Target, an alanyl-tRNA synthetase domain protein from Anaplasma phagocytophilum: MIFCNFCNDSELVKSKEVAISTTDGKRTTFIVGVGESAIKRIKATDIVKALQQIQGKGGGNASIARASLPSEYSAKAAEIIRQTVIDAIQNSGA

Starting minibinder, 66 residues: QRRYIRFFEREYVFKGGGEEAAIEEVYRFLKRFKVELPEEIYKELLEIFKENPNLERIKALVFIVN

Computed backbone of the complex, before any changes:
């Protein structure tokens, strides 16, 4: 059987959000993808909007979005993405 | 109800001419989590590399909700 994103209903539900970044030392571009089951809780555009607080510029749709920002903020951007995902998942669990 | 979020990341460093290999490594990493990126993202990555020939790093971040 395929590597499991389907935990049995006994314990866990998995959903996946992916961010890919590329950097040239001055600009970093994030491409954010949100899986079909995760879109109920978080949209890729929500993540890109969260990056605006650190000069992120971009857009997209609920499944795929892109943002460009100064490379000095790359680590901060990863933290913001993580926190945005955490917040969205925890809030949707209510 | 409490949910666990697992975070995984990999970074690949490359210099000129290695961008396709770097993208392939990212795809291989994501396949471990049964994540298949749409072809649109592959094309977009190639366009980014074409527009920015000085790119030296690609990083993949995966979030899994348990």
């Amino acid at each position: 059987m395929i590597f499991c994103n389907f935990c049995n209903d006994s314990e866990l539900v998995k959903s996946k959000e992916v961010a890919i970044s590329t950097t040239d030392g001055k600009r970093t571009t994030f491409i954010v993808g949100v899986g079909e089951s995760a879109i109920k809780r978080i949209k890729a555009t929500d993540i890109v909007k969260a990056l605006q607080q650190i000069q992120g510029k971009g857009g997209g749709n609920a499944s795929i979005a892109r943002a460009s920002l100064p490379s000095e903020y790359s680590a901060k951007a990863a933290e913001i993405i993580r926190q945005t995902v955490i917040d969205a998942i925890q809030n949707s669990g209510a | 109800q409490r949910r666990y979020i697992r975070f995984f990341e990999r970074e690949y460093v490359f210099k000129g001419g290695g961008e396709e290999a770097a993208i392939e490594e990212v795809y291989r990493f994501l396949k471990r989590f049964k994540v298949e990126l749409p072809e649109e993202i592959y094309k977009e990555l190639l366009e980014i590399f074409k527009e920015n020939p000085n790119l030296e790093r690609i990083k993949a971040l995966v979030f899994i909700v348990n």

The site ran along a target strand, from Ser15 to Thr23, which paired backbone to backbone with the binder's second strand. On one side, the binder's helices covered target residues including Val18, Ile20, Ile31 and Ile64. On the other, its strands met a target helix carrying Arg82, Val85, Ile86 and Ile89. Every structure and binding effect here is a computed estimate, and none was measured.

## Trial 1: positions 5, 41, 55 and 66

I5W+I41V+L55Y+N66Q left predicted binding about unchanged. In the binder's first strand, Trp5 kept the target's Ile86 but lost Ile89, while the smaller Val41 only grazed its helix's former partners. In the loops, Tyr55 covered the target's Thr22 to Asp24 as leucine had, and Gln66 reached its Leu12. Gains and losses may have cancelled, and the starting design remained the parent sequence.

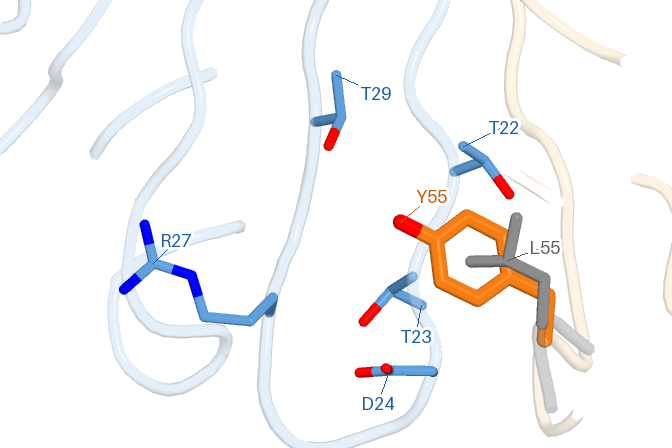
L55Y beside target Thr22, Thr23 and Asp24, with the old side chain gray, the new one orange and target residues blue. Each close-up shows one of several predicted models, with close polar atoms joined by dashes; the description keeps to bonds found in a majority of the models.

## Trial 2: position 61

Carrying L61T, the binder was predicted to bind far better than the parent sequence. On the pairing strand, Thr61 kept leucine's backbone hydrogen bond to the target's Ala19 but gave up packing against it. Elsewhere, binder Glu36 engaged the target's Gly35 and Glu36, while some hydrophobic contacts disappeared. Threonine's branched side chain favors strands and may have steadied the pairing, though the contacts alone do not explain so large a gain. L61T was carried forward.

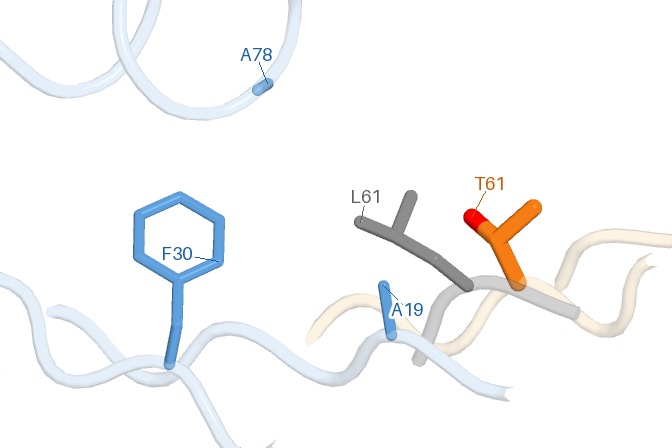
L61T with target Ala19, Phe30 and Ala78.

## Trial 3: positions 8, 52, 60 and 63

Where F8M+N52P+A60P+F63Y was made, predicted affinity fell sharply, and the binder could not be placed reliably. Binder Phe63 had bonded to the backbone of the target's Glu17 and rested against its Arg82 and Val85; the other three positions had made little contact. Proline lacks a backbone NH and fits strands poorly, so Pro60 was a plausible culprit, but it was not tested alone.

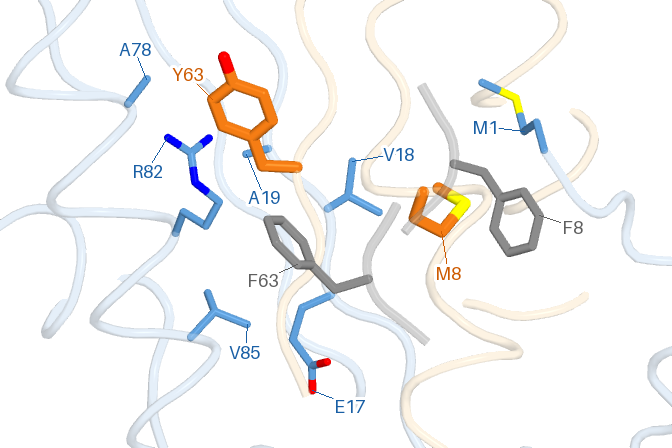
F63Y and F8M, overlaid on the parent's pose, near target Glu17, Arg82 and Val85.

## Trial 4: positions 41, 44, 57 and 62

With I41L+E44L+R57E+V62M, modelled binding worsened greatly, leaving no trustworthy pose. In the parent's second helix, Ile41 had touched the target's Ile64, and Glu44 had met its Ile31 and formed a salt bridge with Arg66. Binder Arg57 and Val62 lay on the pairing strand, the former bonded to the target's Thr23 backbone. Altering helix and strand together may have spoiled the fit.

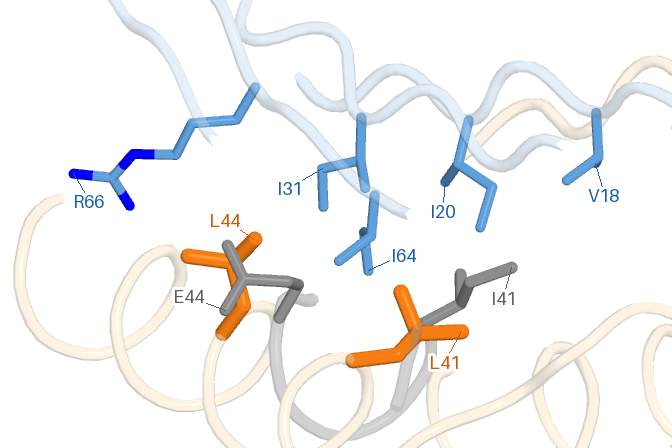
I41L and E44L with target Ile31, Ile64 and Arg66.

## Trial 5: positions 30, 44, 48 and 55

The variant L30K+E44Q+I48T+L55G gave a large predicted loss of affinity. Lys30, in the binder's first helix, lost leucine's contact with the target's Val18, and Gln44 lost the salt bridge. Of the target's Thr22, Thr29 and Ile31, Thr48 retained only Thr29, while Gly55 had no side chain to offer Thr22. The binder shifted, plausibly because so much nonpolar surface went at once.

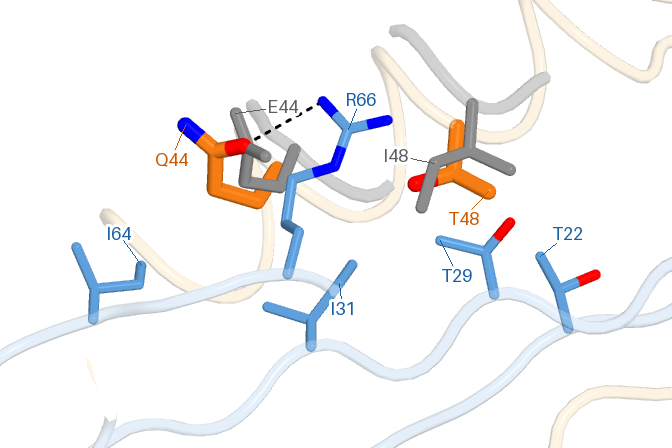
I48T and E44Q with target Thr22, Thr29, Ile31 and Arg66.

## Trial 6: position 55

L55I made little difference to predicted binding. In the loop before the binder's pairing strand, isoleucine kept leucine's contact with the target's Thr22 and added Thr23. The two similarly sized hydrophobic side chains seemed interchangeable here, and the parent sequence stayed.

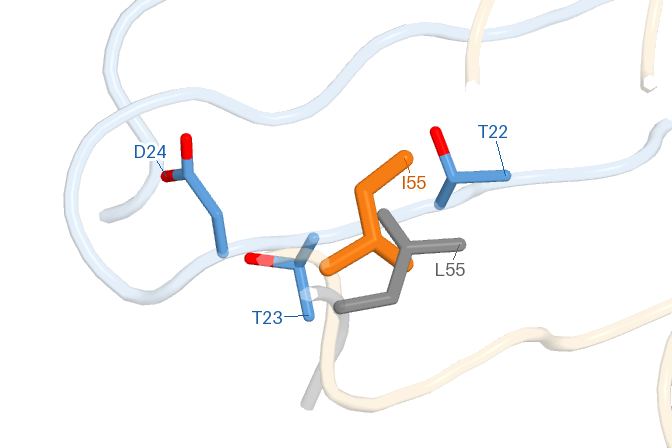
L55I with target Thr22, Thr23 and Asp24.

## Trial 7: position 37

Carrying L37N, the binder was expected to bind better than the parent sequence. Leu37, in the loop between the binder's helices, had merely brushed the target's Ser63, whereas asparagine hydrogen-bonded to that residue's backbone. A small amide probably suited this polar spot better than a hydrocarbon. Backbone bonds also rearranged, with binder Phe33 replacing Val65 as the partner of target Ser15. L37N joined L61T in the parent sequence.

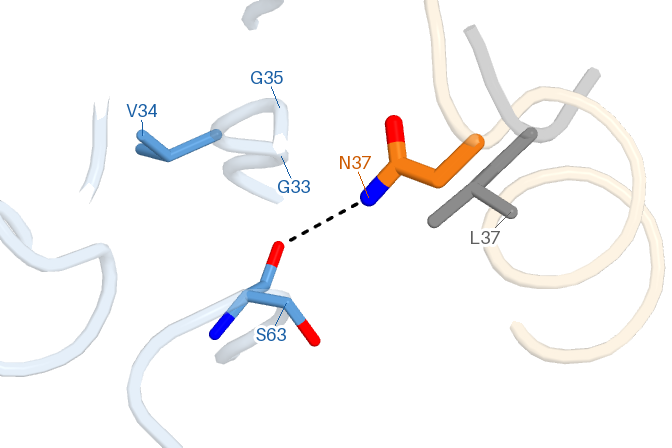
L37N with target Gly33, Val34, Gly35 and Ser63.

## Trial 8: positions 33, 45, 52 and 56

Under F33W+L45N+N52D+E56D, computed affinity dropped steeply and no dependable complex emerged. The binder's helical Phe33 and Leu45 had lain against the target's Val13 and Ile31, respectively, while its Asn52 and Glu56 both touched target Asp24. Tryptophan may have been too bulky, asparagine too polar beside Ile31, or the new Asp52 repelled by Asp24. The trial could not separate these possibilities.

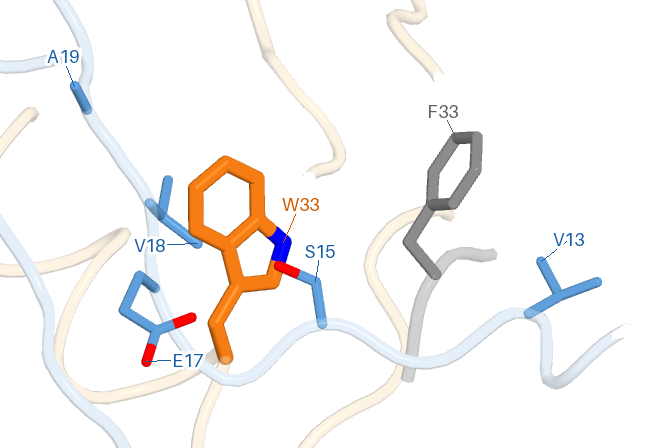
F33W, overlaid on the parent's pose, near target Val13, Ser15 and Val18.

## Trial 9: position 48

With I48V, modelled binding held steady. From the binder's second helix, valine reached the same target residues as isoleucine: Thr22, Thr29, Ile31 and Arg66. The extra carbon was apparently dispensable, but removing it brought no advantage, so the parent sequence stood.

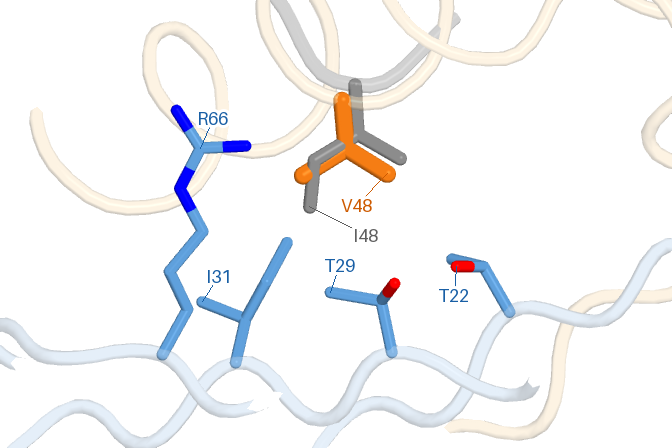
I48V with target Thr22, Thr29, Ile31 and Arg66.

## Trial 10: position 60

The variant A60L came out level in predicted affinity. Leucine reached from the pairing strand onto the target's Ile20, which alanine had scarcely touched. Further along that strand, however, binder Val62 and Ile64 lost contacts with the target, perhaps offsetting the added packing. The substitution was not kept.

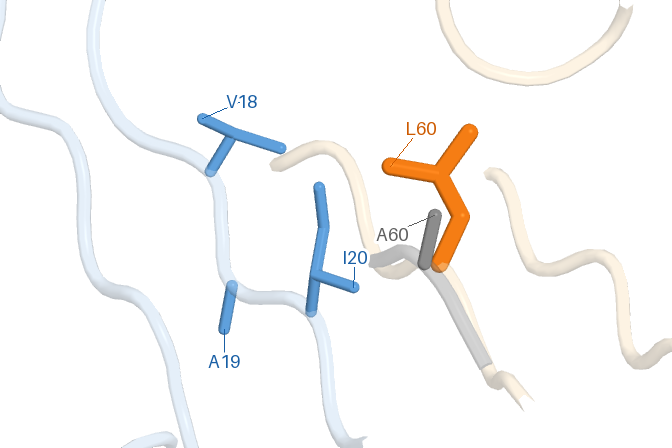
A60L with target Val18, Ala19 and Ile20.

## Trial 11: position 48

I48Q left predicted binding essentially where it was. Glutamine still lay against the target's Thr29 and Ile31, though it no longer reached Thr22 or Arg66. Its methylene groups may have supplied enough packing for this helix position to tolerate a polar tip. Isoleucine stayed in the parent sequence.

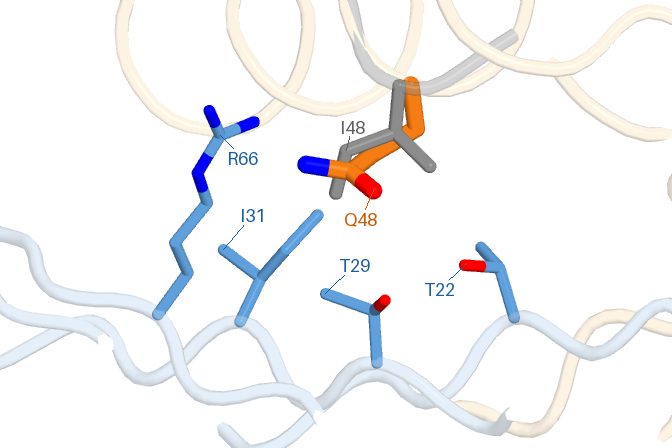
I48Q with target Thr22, Thr29, Ile31 and Arg66.

## Trial 12: positions 2, 6, 32 and 44

Carrying R2D+R6Q+R32L+E44R, the binder was predicted to bind worse than the parent sequence. The three replaced arginines had made little or no target contact, and their replacements made none that persisted. Arg44 still met the target's Ile31 and Ile64 but could not form glutamate's salt bridge with Arg66. The pose moved, and binder Arg3 and Ile5 lost the target's Gln90. The combined charge changes may have mattered, but none could be singled out.

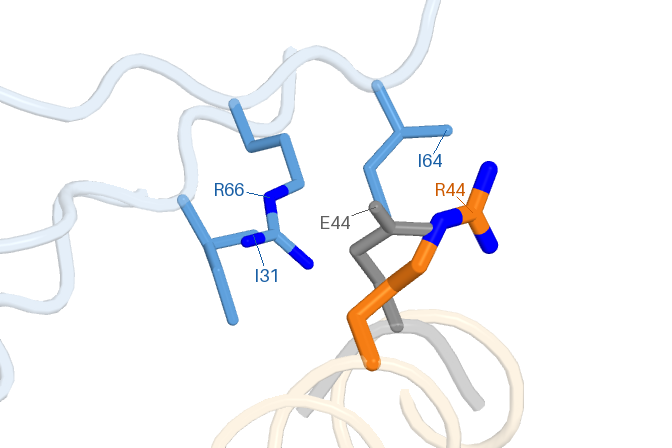
E44R with target Ile31, Ile64 and Arg66.

## Trial 13: positions 2, 3, 55 and 65

Where R2K+R3W+L55F+V65I was made, expected affinity fell a long way. Binder Phe55 and Ile65 kept their predecessors' partners, and Lys2 made no steady contact. Near the binder's N-terminus, Trp3 settled on the target's Ile89 and Gln90, while Arg3's backbone hydrogen bond to Gln90 disappeared and binder Ile5 lost both residues. The bulky indole may have displaced a better arrangement, although R3W was never isolated.

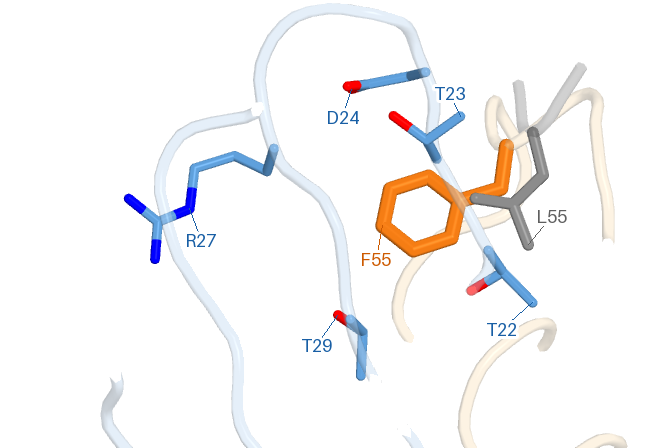
L55F with target Thr22, Thr23 and Asp24.

## Trial 14: positions 34, 48, 55 and 56

With K34R+I48V+L55I+E56T, modelled binding improved. Binder Arg34, in the loop between the helices, still touched the target's Lys14; Val48 kept its partners, and Ile55 retained only Thr22. Thr56 preserved the backbone bond to the target's Thr23 while removing a negative charge beside its Asp24 and adding a strand-favoring residue.

I48V and L55I had each been neutral alone, which hinted at the other two substitutions or a joint effect without proving either. All four entered the parent sequence.

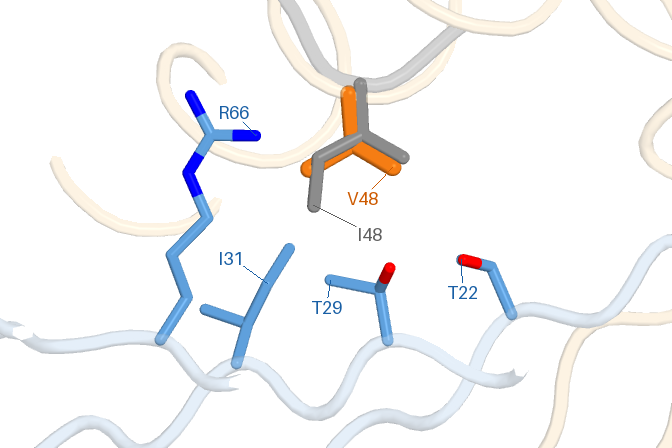
I48V with target Thr22, Thr29, Ile31 and Arg66.

## Trial 15: positions 9, 36, 44 and 58

The variant E9N+E36Q+E44Q+I58V showed a predicted loss of affinity. In the binder's loop, Gln36 gave up glutamate's salt bridge to the target's Lys14 and its hydrogen bonds to Ser37. Gln44 lost the bridge to target Arg66, which binder Glu47 took over. On the binder's strands, Asn9 had no lasting contact and Val58 met the target's Thr22. The thinner network around position 36 was a plausible cause, though not an isolated one.

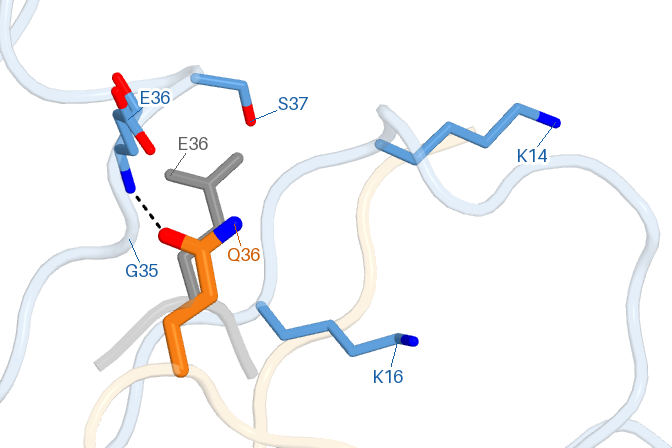
E36Q with target Lys14, Gly35, Glu36 and Ser37.

## Trial 16: position 55

I55V had no clear effect on predicted binding. Valine kept the target's Thr22 and added Thr23, while binder Asn52 lost its hydrogen bond to target Asp24. A smaller branched side chain seemed sufficient in this loop, but it did not replace Ile55 in the parent sequence.

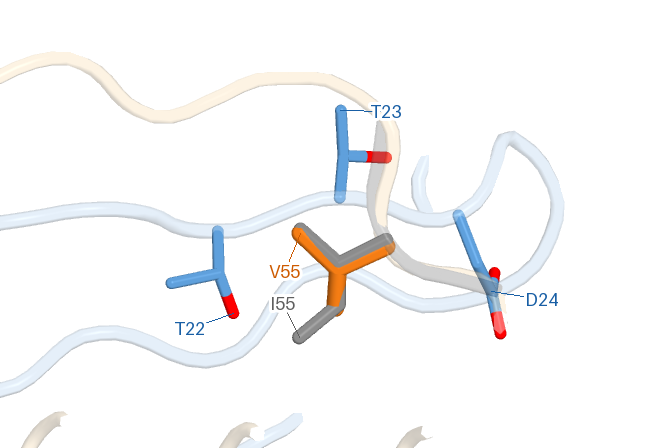
I55V with target Thr22, Thr23 and Asp24.

## Trial 17: position 44

Carrying E44K, the binder was predicted to bind like the parent sequence. Lysine lost the salt bridge with the target's Arg66 yet still lay across its Ile31 and Ile64. That bridge thus appeared dispensable here, a caution against blaming it alone for the earlier losses involving position 44. Glu44 was retained.

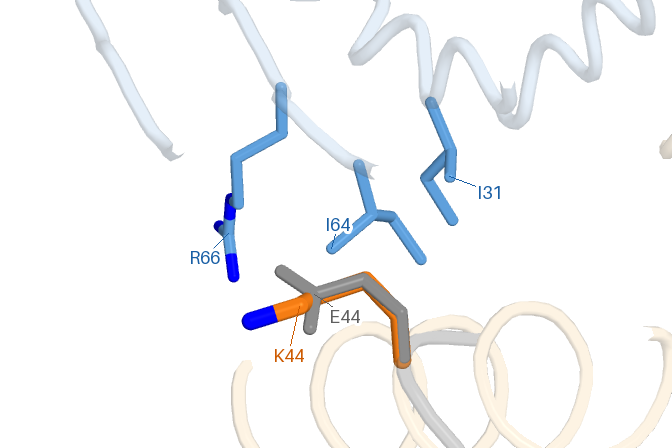
E44K with target Ile31, Ile64 and Arg66.

## The resulting design

The best design came from trial 14 and carried K34R+L37N+I48V+L55I+E56T+L61T. It had a confidently modelled interface and was predicted to bind far better than the start.

Final sequence: QRRYIRFFEREYVFKGGGEEAAIEEVYRFLKRFRVENPEEIYKELLEVFKENPNITRIKATVFIVN

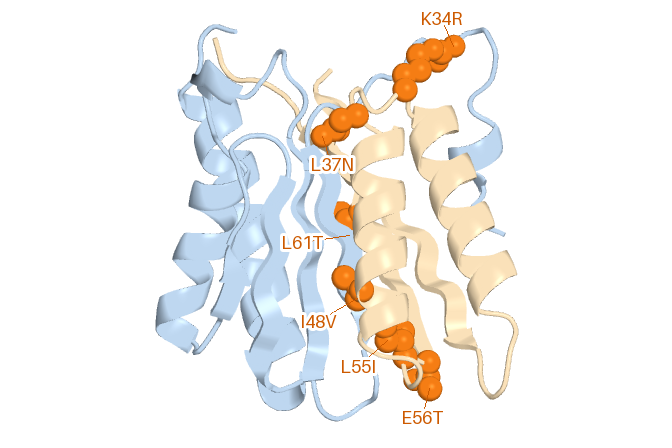
The final complex, with the target pale blue, the binder pale orange and the side chains that differ from the start as orange spheres.

## What the target wants

The predictions favored a binder strand paired with the target's Glu17, Ala19, Ser21 and Thr23, through binder positions 63, 61, 59, 57 and 56. Threonine at 61 gave the largest single gain. The other isolated gain came from asparagine at 37, whose amide could bond to target backbone. Beside it, Glu36 linked the target's Lys14 and Ser37, and looked worth keeping.

Hydrophobic side chains flanked the pairing. Binder Leu30, Phe33, Ile41 and Leu45 covered the target's Val13, Val18, Ile31 and Ile64, while Ile5, Phe7, Phe63 and Val65 met its helix from Arg82 to Gln90. Other positions were more forgiving: 55 accepted leucine, isoleucine or valine, 48 accepted isoleucine, valine or glutamine, and 44 accepted glutamate or lysine.

The predictions argued against proline in the pairing strand, tryptophan at 3 or 33, polar replacements at 30 or 45, and a new acid beside the target's Asp24. Each of these warnings came from combined substitutions, so they remain tentative. Extra hydrophobic contact, as at position 60, was not by itself enough to improve predicted binding.